# Shaping an antibody Fv interface against NrdH-redoxin

The target was NrdH-redoxin from Actinomycetota: MTTGNDDGVVVYWRPGCVFCAALLTRLRFTKLRYTKVNIWKDPEAAAYVRSVADGNETVPTVTVAGEAMVNPSRKRVLEAVATRAPHLLPE

The starting antibody Fv was: VH: QITLKESGPTLVKPTQTLTLTCTFSGFSLSTDYLEVSWIRQPPGKALEWLASIDYDGFTYNNPSLKSRLTVTKDTSKNQVVLTMTNMDPVDTATYYCARYEFTKDTLGRMDIWGQGTLVTVSS VL: DIQMTQSPSSLSTSVGDRVTITCRASQDVDFLLAWYQQKPGKAPKLLIYAAKNLASGVASRFSGSGSGTDFTFTISSLQPEDVATYFCQQSFGGLITFGQGTKLEIK

Predicted starting complex, target first:
């Protein structure tokens, strides 16, 4: 219940993660609305990531309307949003 | 041998629209991970980021300048264009374009800058 | 929005001295902080990227450290050619904010 936003985009990340920083940088340009969750400060979020990443705390992990993607590209995130949560796309 | 160069008017009157062109060589803005940013610096003052455009054509503008800014690109000409409306004397500054890249190896760096062009806004 | 506060705003010291400049971010910027040198009439030159990494061709007397909100830039032994303005830049999440700069002079 403290995991996955069923209605939105959630980006699970940790400090020092280069792939997280790259994805977050690229997502900023899209003006997509999303929530960031630092798994090092949220044990329930870390457990959720392990449940969708084969037992590993692999980040970045992105959920779109509750469906998880492990280490997705910006393109894959936007495709998922267009399909599952188009109301989050900017005008 | 990567270069960027700013071009456009050096004198603009208040209320006019400024259009600056960044012409670059040695890379293409169609390569994943690349961006071109516009930055300005009023004489003797701090640098201020204005706007950026990336390889997919997404743009992001400094919110403090609201909708005054438009950035476009022409990949076939290796150009990025900044348009800034309603110029005022406080907008007098040197305008730079710079390349930003972020890969696992480059880690987000802006190491390639144009020489800058001074734009004076005066009646 | 993320504010970058640089300290000190100016510094006058002697050749051979150790120089320390700090940059504090109003929010966590992770490792996404760069340091630049700018001489009058010139474009900024990148010295340090990702908080601690020396840019290509930059002298080893320059270094950076820190993460999160507190960052330090050091010149281990000041040289005459280091007279310039230095500033930090954060790029967390694609936002770009510069510190106000530190003017470094030799007395």
């Amino acid at each position: 219940m403290t995991t996955g936003n069923d209605d939105g985009v959630v980006v699970y990340w940790r400090p020092g993660c280069v792939f997280c920083a790259a994805l977050l940088t690229r997502l900023r340009f899209t003006k997509l609305r999303y929530t960031k969750v630092n798994i090092w400060k949220d044990p329930e979020a870390a457990a959720y990531v392990r449940s969708v990443a084969d037992g590993n705390e692999t980040v970045p992990t992105v959920t779109v309307a509750g469906e998880a993607m492990v280490n997705p590209s910006r393109k894959r995130v936007l495709e998922a949003v267009a399909t599952r949560a188009p109301h989050l796309l900017p005008e | 041998q990567i270069t960027l160069k700013e071009s456009g008017p050096t004198l603009v009157k208040p209320t006019q629209t400024l259009t600056l062109t960044c012409t670059f060589s040695g890379f293409s803005l169609s390569t994943d991970y690349l961006e071109v940013s516009w930055i300005r610096q009023p004489p003797g003052k701090a640098l201020e980021w204005l706007a950026s455009i990336d390889y997919d054509g997404f743009t992001y503008n400094n919110p403090s300048l609201k909708s005054r800014l438009t950035v476009t690109k022409d990949t076939s000409k290796n150009q990025v264009v900044l348009t800034m409306t309603n110029m005022d004397p406080v907008d007098t500054a040197t305008y730079y374009c710079a390349r930003y890249e972020f890969t696992k190896d480059t880690l987000g760096r802006m190491d390639i800058w144009g020489q800058g062009t001074l734009v004076t806004v005066s009646s | 929005d993320i504010q970058m506060t640089q300290s000190p705003s100016s510094l006058s010291t002697s050749v051979g001295d150790r120089v320390t400049i700090t940059c504090r971010a109003s929010q966590d910027v992770d490792f996404l902080l760069a340091w630049y040198q700018q001489k009058p009439g010139k474009a900024p030159k990148l010295l340090i990227y990702a908080a601690k990494n020396l840019a290509s061709g930059v002298a080893s007397r320059f270094s950076g450290s820190g993460s999160g909100t507190d960052f330090t830039f050091t010149i281990s032994s000041l040289q005459p050619e280091d007279v310039a303005t230095y500033f930090c830049q954060q790029s967390f999440g694609g936002l770009i904010t510069f510190g106000q700069g530190t003017k470094l002079e030799i007395k």

Numbering runs sequentially along each chain, and binder residues are marked VH or VL. All structures were modelled, and all binding effects were predicted from them rather than measured.

The site ran from the target loop at P15 to C17, through a helical stretch from V18 to T30, to K31, with W13, K36 and R74 nearby. In the starting design, VL D30 and F31 of CDR-L1 covered the loop end, while VH F102, K104 and L107 of CDR-H3 lay along the helix. CDR-H2 surrounded target F29, and its aspartates, VH D54 and D56, formed salt bridges with target R74.

Each candidate was built from and compared with the template, the best design so far, which at first was the starting Fv.

## CDR-H2 and the ends of the target helix

Candidate 1 changed VH D to Y at position 54 and F to W at position 102. Versus the template, it was predicted to bind far more weakly. VH D54 had paired with target R74, while VH F102 had rested on target A21 and A22. The variant could not be placed reliably, so its contacts were unknown. Lost charge pairing and crowding by the larger indole were both plausible causes.

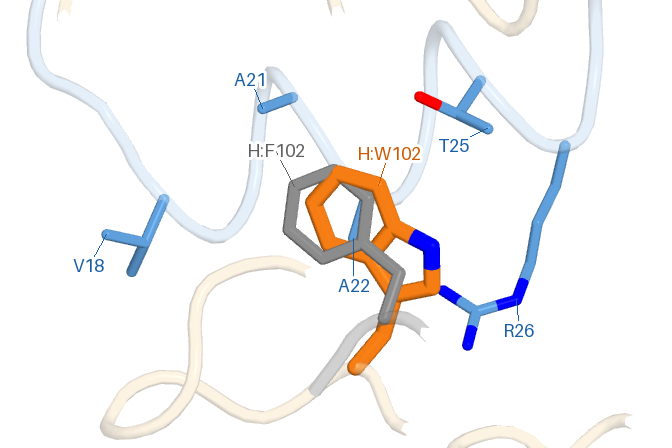
VH F to W at position 102 beside target V18, A21, A22, T25 and R26, with the old side chain gray, the new one orange and the target blue. The close-ups each come from a single predicted structure, whose polar contacts are dashed; the text counts only contacts that most of the models share.

Candidate 2 changed VH I to A at position 53, F to K at position 58 and T to Y at position 59. Per the model, this probably lowered affinity greatly. VH I53 had only grazed target F29, VH F58 had lain against target F29, T30 and R74, and VH T59 had made a backbone hydrogen bond to target K31. No dependable complex emerged, perhaps because lysine brought positive charge near target R74.

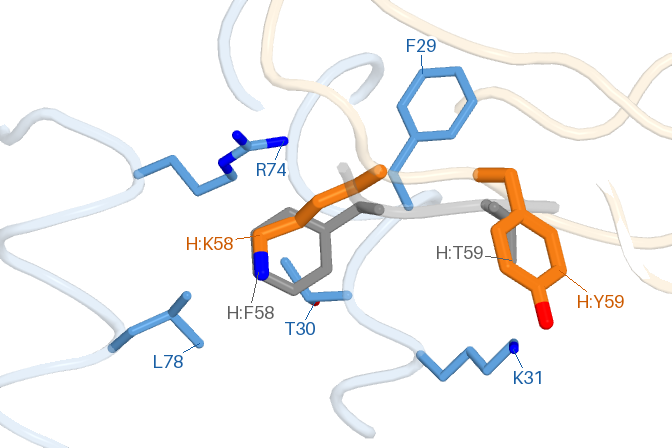
VH F to K at position 58 and T to Y at position 59, with target F29, T30, K31 and R74.

Candidate 3 combined VH F to E at position 58 with VL F to I at position 31, and its predicted standing was far below the template's. The VH ring had covered target F29, and the VL ring target G16, V18 and A21. The new contacts were unresolved. Although glutamate might attract target R74, burying a carboxylate against a phenyl ring could have been costly.

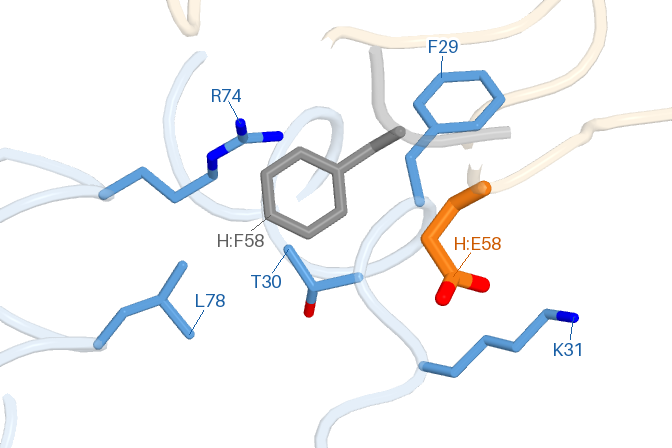
VH F to E at position 58, with target F29, T30, K31 and R74.

Candidate 4 changed VH Y to D at position 60, VL F to V at position 31 and VL G to E at position 93. Per the model, recognition was probably severely impaired. VH Y60 had hydrogen-bonded to target R28 and leaned on R28 and F29, while VL G93 had skimmed the helix. The binding mode was uncertain, but removing aromatic surface at both ends of the site may have cost too much packing.

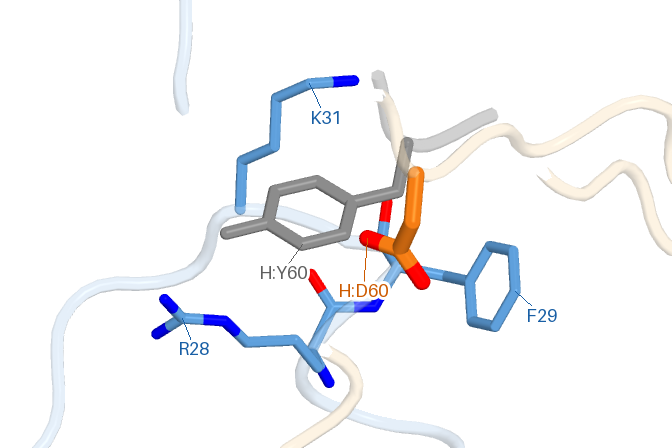
VH Y to D at position 60, overlaid on the template's pose beside target R28, F29 and K31.

Candidate 5 changed VH D to Y at position 54, VH Y to R at position 55 and VL D to Y at position 30. It was expected to bind much more weakly than the template. Both VH residues had engaged target R74, and VL D30 had touched target P15 and hydrogen-bonded to the G16 backbone. No trustworthy arrangement was found. Removing an acid and adding an arginine could have turned attraction to target R74 into repulsion.

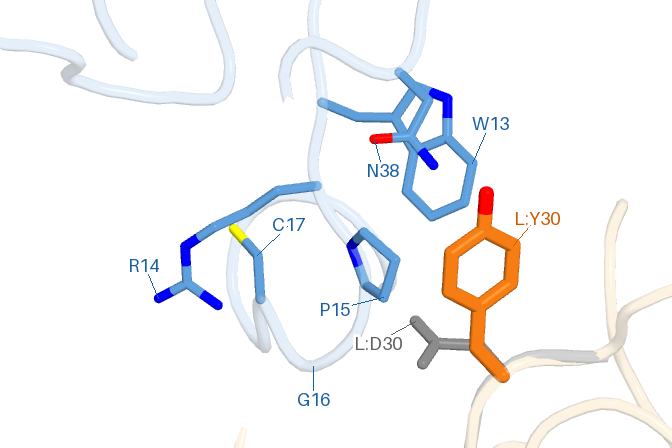
VL D to Y at position 30, overlaid on the template's pose near target W13, P15, G16 and C17.

Candidate 6 changed VH D to G at position 54 and VL F to R at position 31. The model suggested a steep fall in affinity and left the complex unresolved. Glycine could not keep the salt bridge to target R74, and arginine seemed a poor match for the nonpolar target V18 and A21, where the VL ring had rested.

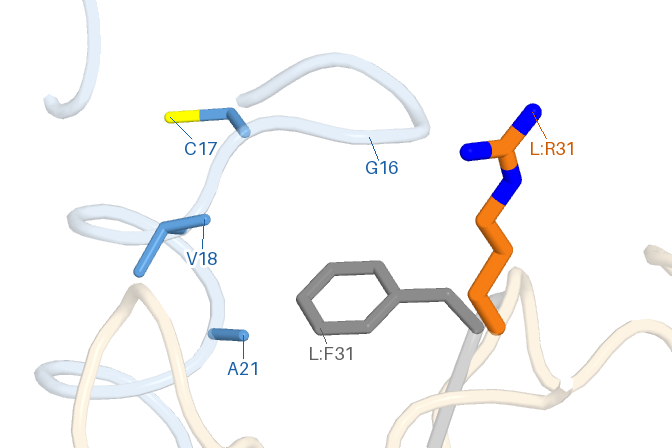
VL F to R at position 31, overlaid on the template's pose with target G16, C17, V18 and A21.

## CDR-H3 and the VL loops around target V18 and A21

Candidate 7 paired VH L to P at position 107 with VL F to W at position 92, and was predicted to outperform the template. Proline kept leucine's contact with target V18. In CDR-L3, VL F92 had merely brushed target K36, whereas tryptophan settled against target A21 and L24. That added nonpolar packing was a plausible source of the gain, though neither substitution was tested alone. Elsewhere, VH S52 left target F29 and VH T59 lost its bond to target K31. This candidate became the template.

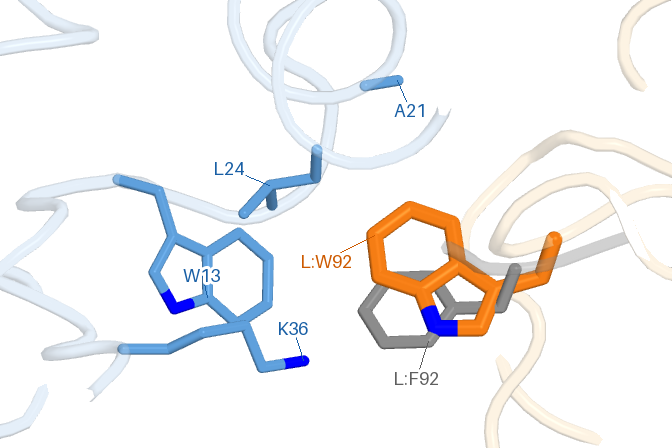
VL F to W at position 92, with target W13, A21, L24 and K36.

Candidate 8 changed VH P to I at position 107 and VL D to I at position 30. Per the model, this probably damaged recognition badly. VH P107 had touched target V18, and the variant's contacts could not be assigned. Isoleucine's side chain could not accept the hydrogen bond from the target G16 backbone as VL D30 had, which offered one explanation.

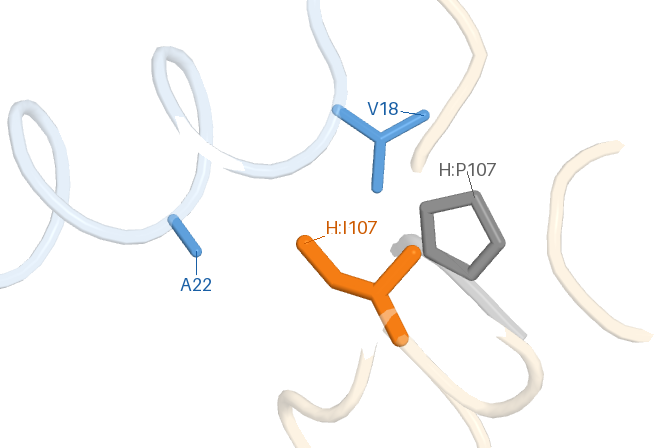
VH P to I at position 107, with target V18 and A22.

Candidate 9 changed VL D to L at position 30, F to M at position 31 and G to N at position 93. Its computed binding was far weaker than the template's. VL D30 and F31 had together covered target P15 through V18, and VL G93 had by now formed a backbone hydrogen bond to target R28. With no reliable structure, a loosened hold on the target loop was only an inference.

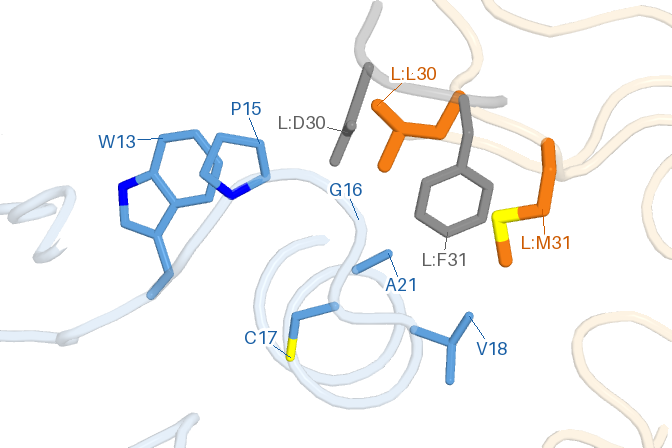
VL D to L at position 30 and F to M at position 31, with target P15, G16, C17 and V18.

## The VH loops around target R74 and F29

Candidate 10 changed VH D to L at position 32 and D to G at position 54. Per the model, affinity probably dropped sharply. VH D32, in CDR-H1, had made no lasting contact, so losing the VH D54 salt bridge to target R74 was the more direct explanation. No clear complex formed in the model, however, and an effect on loop shape remained possible.

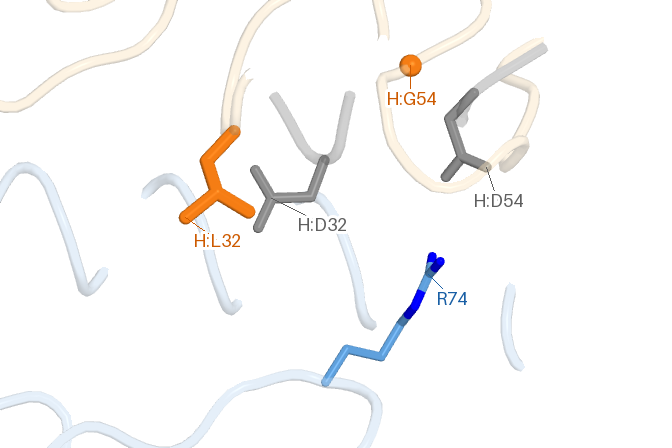
VH D to L at position 32 and D to G at position 54, with target R74.

Candidate 11 combined VH D to N at position 54 with VL F to I at position 31, and fell far short of the template in the prediction. Its placement was uncertain. Asparagine kept aspartate's size but lacked the charge that had paired with target R74, while isoleucine lacked the flat face that had spanned target G16 to V18. Either loss could have mattered.

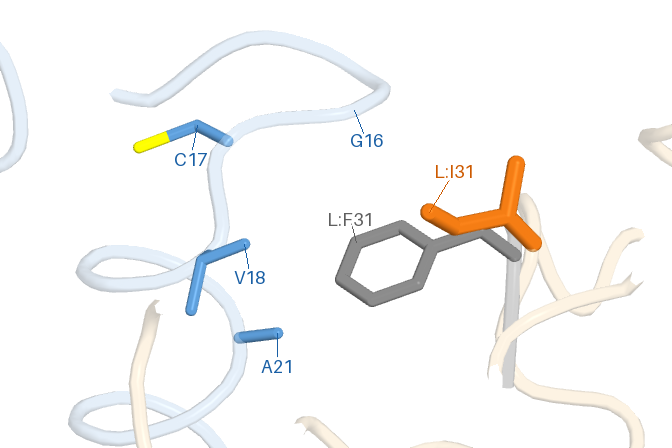
VL F to I at position 31, overlaid on the template's pose with target G16, C17, V18 and A21.

Candidate 12 changed VH Y to H at position 60, VH F to Y at position 102 and VL D to S at position 30. Modelled recognition was probably much poorer. The original residues had met target F29, the A21 and A22 pair, and the P15 and G16 pair, respectively. The new contacts were undetermined, but tyrosine's hydroxyl may have fitted poorly near the alanines, and serine may have been too short to reach the loop.

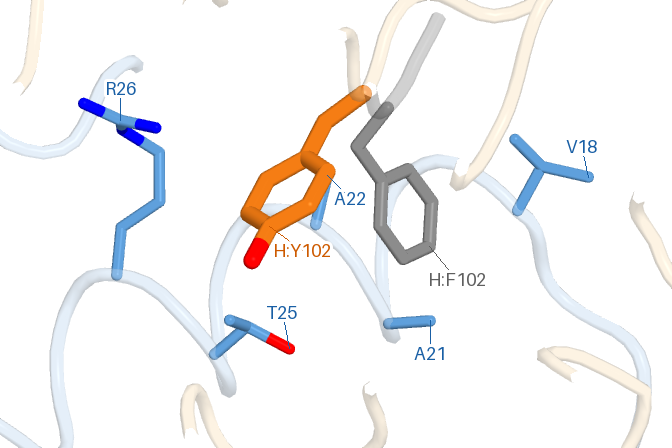
VH F to Y at position 102, with target A21, A22, T25 and R26.

Candidate 13 changed VH D to T at position 56 and VL L to G at position 95. Versus the template, predicted binding was far weaker. VH D56 had formed a salt bridge with target R74, whereas VL L95 had only skirted target R28 and F29. No convincing complex emerged. The lost charge may have been responsible, or another glycine may have made CDR-L3 too flexible.

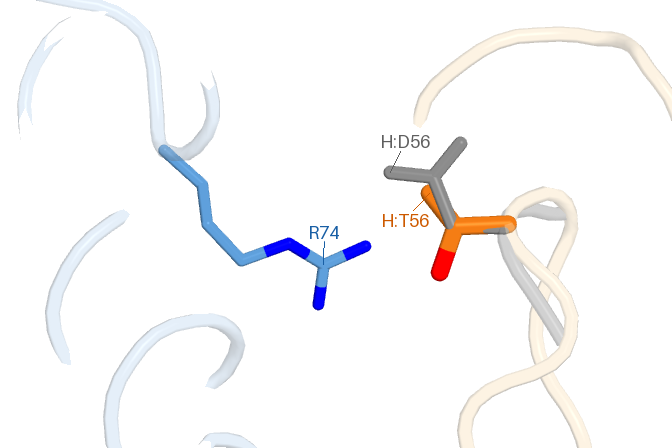
VH D to T at position 56, overlaid on the template's pose beside target R74.

## The target loop and the adjoining helical turns

Candidate 14 changed VH Y to K at position 60, VH K to Y at position 104 and VL D to I at position 30. Per the model, this probably reduced affinity greatly. VH K60 still touched target F29, and VH Y104 reached target V18 as well as F19. VL I30, however, gave up target P15 and the G16 hydrogen bond for contact with W13. VL F31 also lost target A21, and VH P107 lost target V18, suggesting a poorer fit at this end of the site.

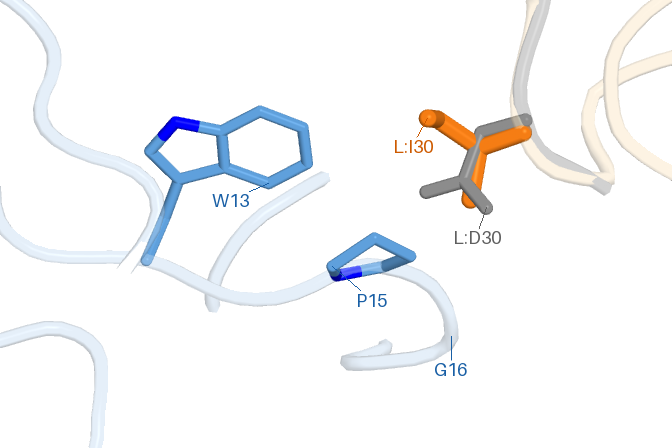
VL D to I at position 30, with target W13, P15 and G16.

Candidate 15 changed VH Y to H at position 33, VH F to L at position 102 and VL F to L at position 31. The set was predicted to underperform the template. VH H33, like tyrosine, only grazed target R26. VH L102 kept the backbone hydrogen bond to target R26 and the contact with A22, but traded A21 for T25. VL L31 retained target G16 while losing C17, V18 and A21, so reduced coverage was a likely contributor.

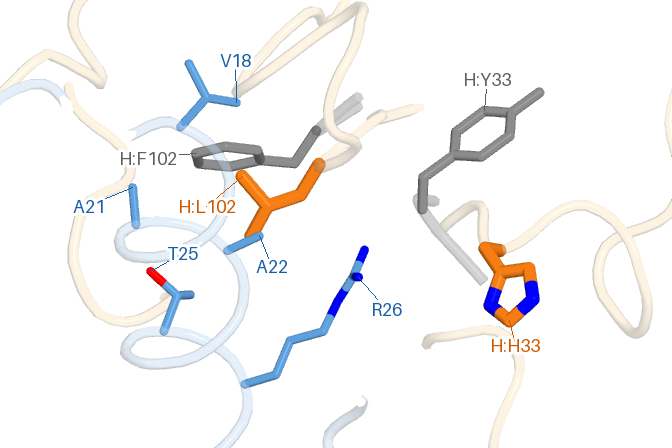
VH F to L at position 102 and Y to H at position 33, with target A21, A22, T25 and R26.

Candidate 16 changed VH Y to D at position 55, VH Y to K at position 60 and VL F to I at position 31. Per the model, recognition was probably impaired. VH D55 turned slight contacts with target R26 and R74 into salt bridges, and VH K60 stayed on target F29. However, VL I31 held only target V18, and VL D30 slipped off target P15. The new charge pairs apparently did not offset the other changes.

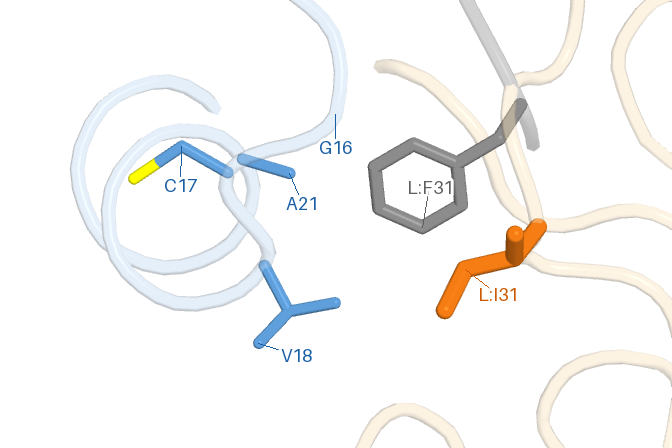
VL F to I at position 31, with target G16, C17, V18 and A21.

## CDR-L3 and the helix from target F19 to F29

Candidate 17 changed VH K to Y at position 104 and VL G to E at position 94. It was predicted to bind more tightly than the template. Tyrosine covered target V18 and F19, where lysine had reached only F19. VL E94 merely brushed target R28, as glycine had brushed T25 and F29. Elsewhere, VL S91 gained a backbone hydrogen bond to target R28, and VH S52 returned to target F29. The ring plausibly suited its nonpolar patch, though it had not rescued candidate 14. Both substitutions entered the template.

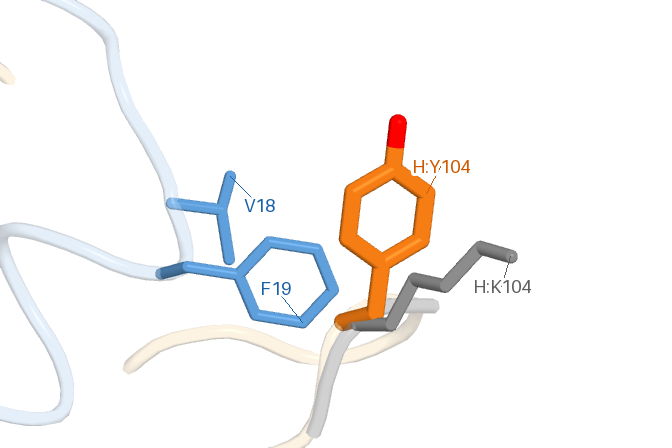
VH K to Y at position 104, with target V18 and F19.

Candidate 18 changed VH F to L at position 58, VL E back to G at position 94 and VL L to P at position 95. Per the model, this probably boosted affinity, and it became the template. VH F58 had contacted target F29, T30, R74 and L78, while leucine kept only F29. VL G94 made a backbone hydrogen bond to target R28 as VL G93 lost its own. Neither residue at VL position 95 touched the target steadily. These contacts did not explain the gain, although proline may have stiffened CDR-L3.

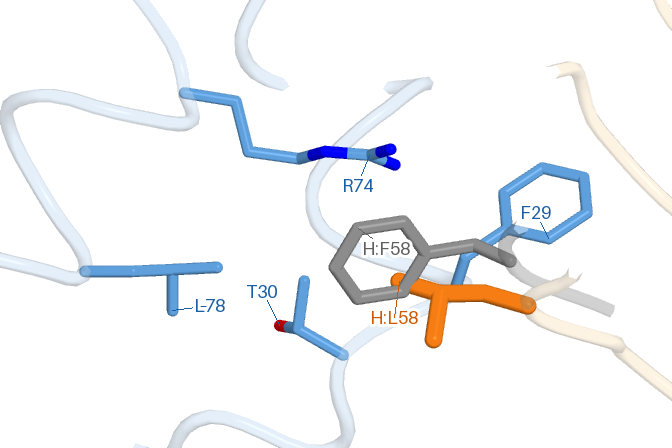
VH F to L at position 58, with target F29, T30, R74 and L78.

## The whole interface

Candidate 18 was the best design overall: VH: QITLKESGPTLVKPTQTLTLTCTFSGFSLSTDYLEVSWIRQPPGKALEWLASIDYDGLTYNNPSLKSRLTVTKDTSKNQVVLTMTNMDPVDTATYYCARYEFTYDTPGRMDIWGQGTLVTVSS VL: DIQMTQSPSSLSTSVGDRVTITCRASQDVDFLLAWYQQKPGKAPKLLIYAAKNLASGVASRFSGSGSGTDFTFTISSLQPEDVATYFCQQSWGGPITFGQGTKLEIK

It differed from the start by VH L58, Y104 and P107 and VL W92 and P95. Its interface was modelled with confidence, and its predicted binding was far better than the starting design's.

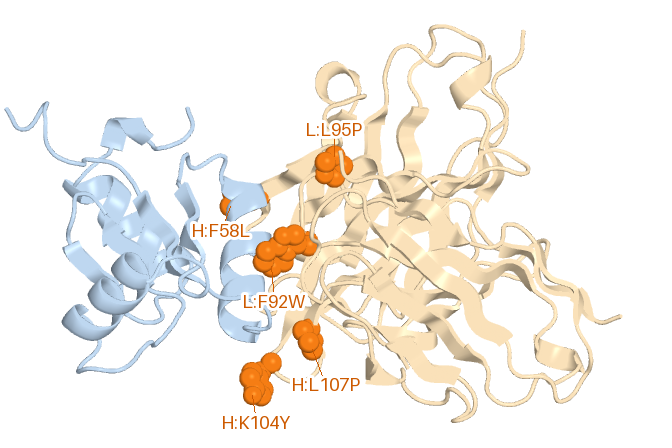
The final complex, with the target pale blue, the binder pale orange and side chains that differ from the start as orange spheres.

Because substitutions always came in groups, preferences at single positions remained inferences. At one end of the site, the predictions favored aspartates at VH positions 54 and 56 facing target R74, with a nonpolar residue at VH position 58 and tyrosine at VH position 60 around target F29. Along the helix, they favored aromatic side chains: VH F102 on target A21 and A22, VH Y104 on target V18 and F19, and VL W92 on target W13, A21 and L24. At the other end, they favored VL D30 for its hydrogen bond to target G16 and VL F31 for its broad coverage. Target R28 was met through backbone hydrogen bonds with VL S91 and G94.

The predictions disfavored every candidate that removed one of those aspartates, placed a charge at VH position 58, or replaced VH Y60, VH F102, VL F31 or VL G93, even when the replacement was chemically similar.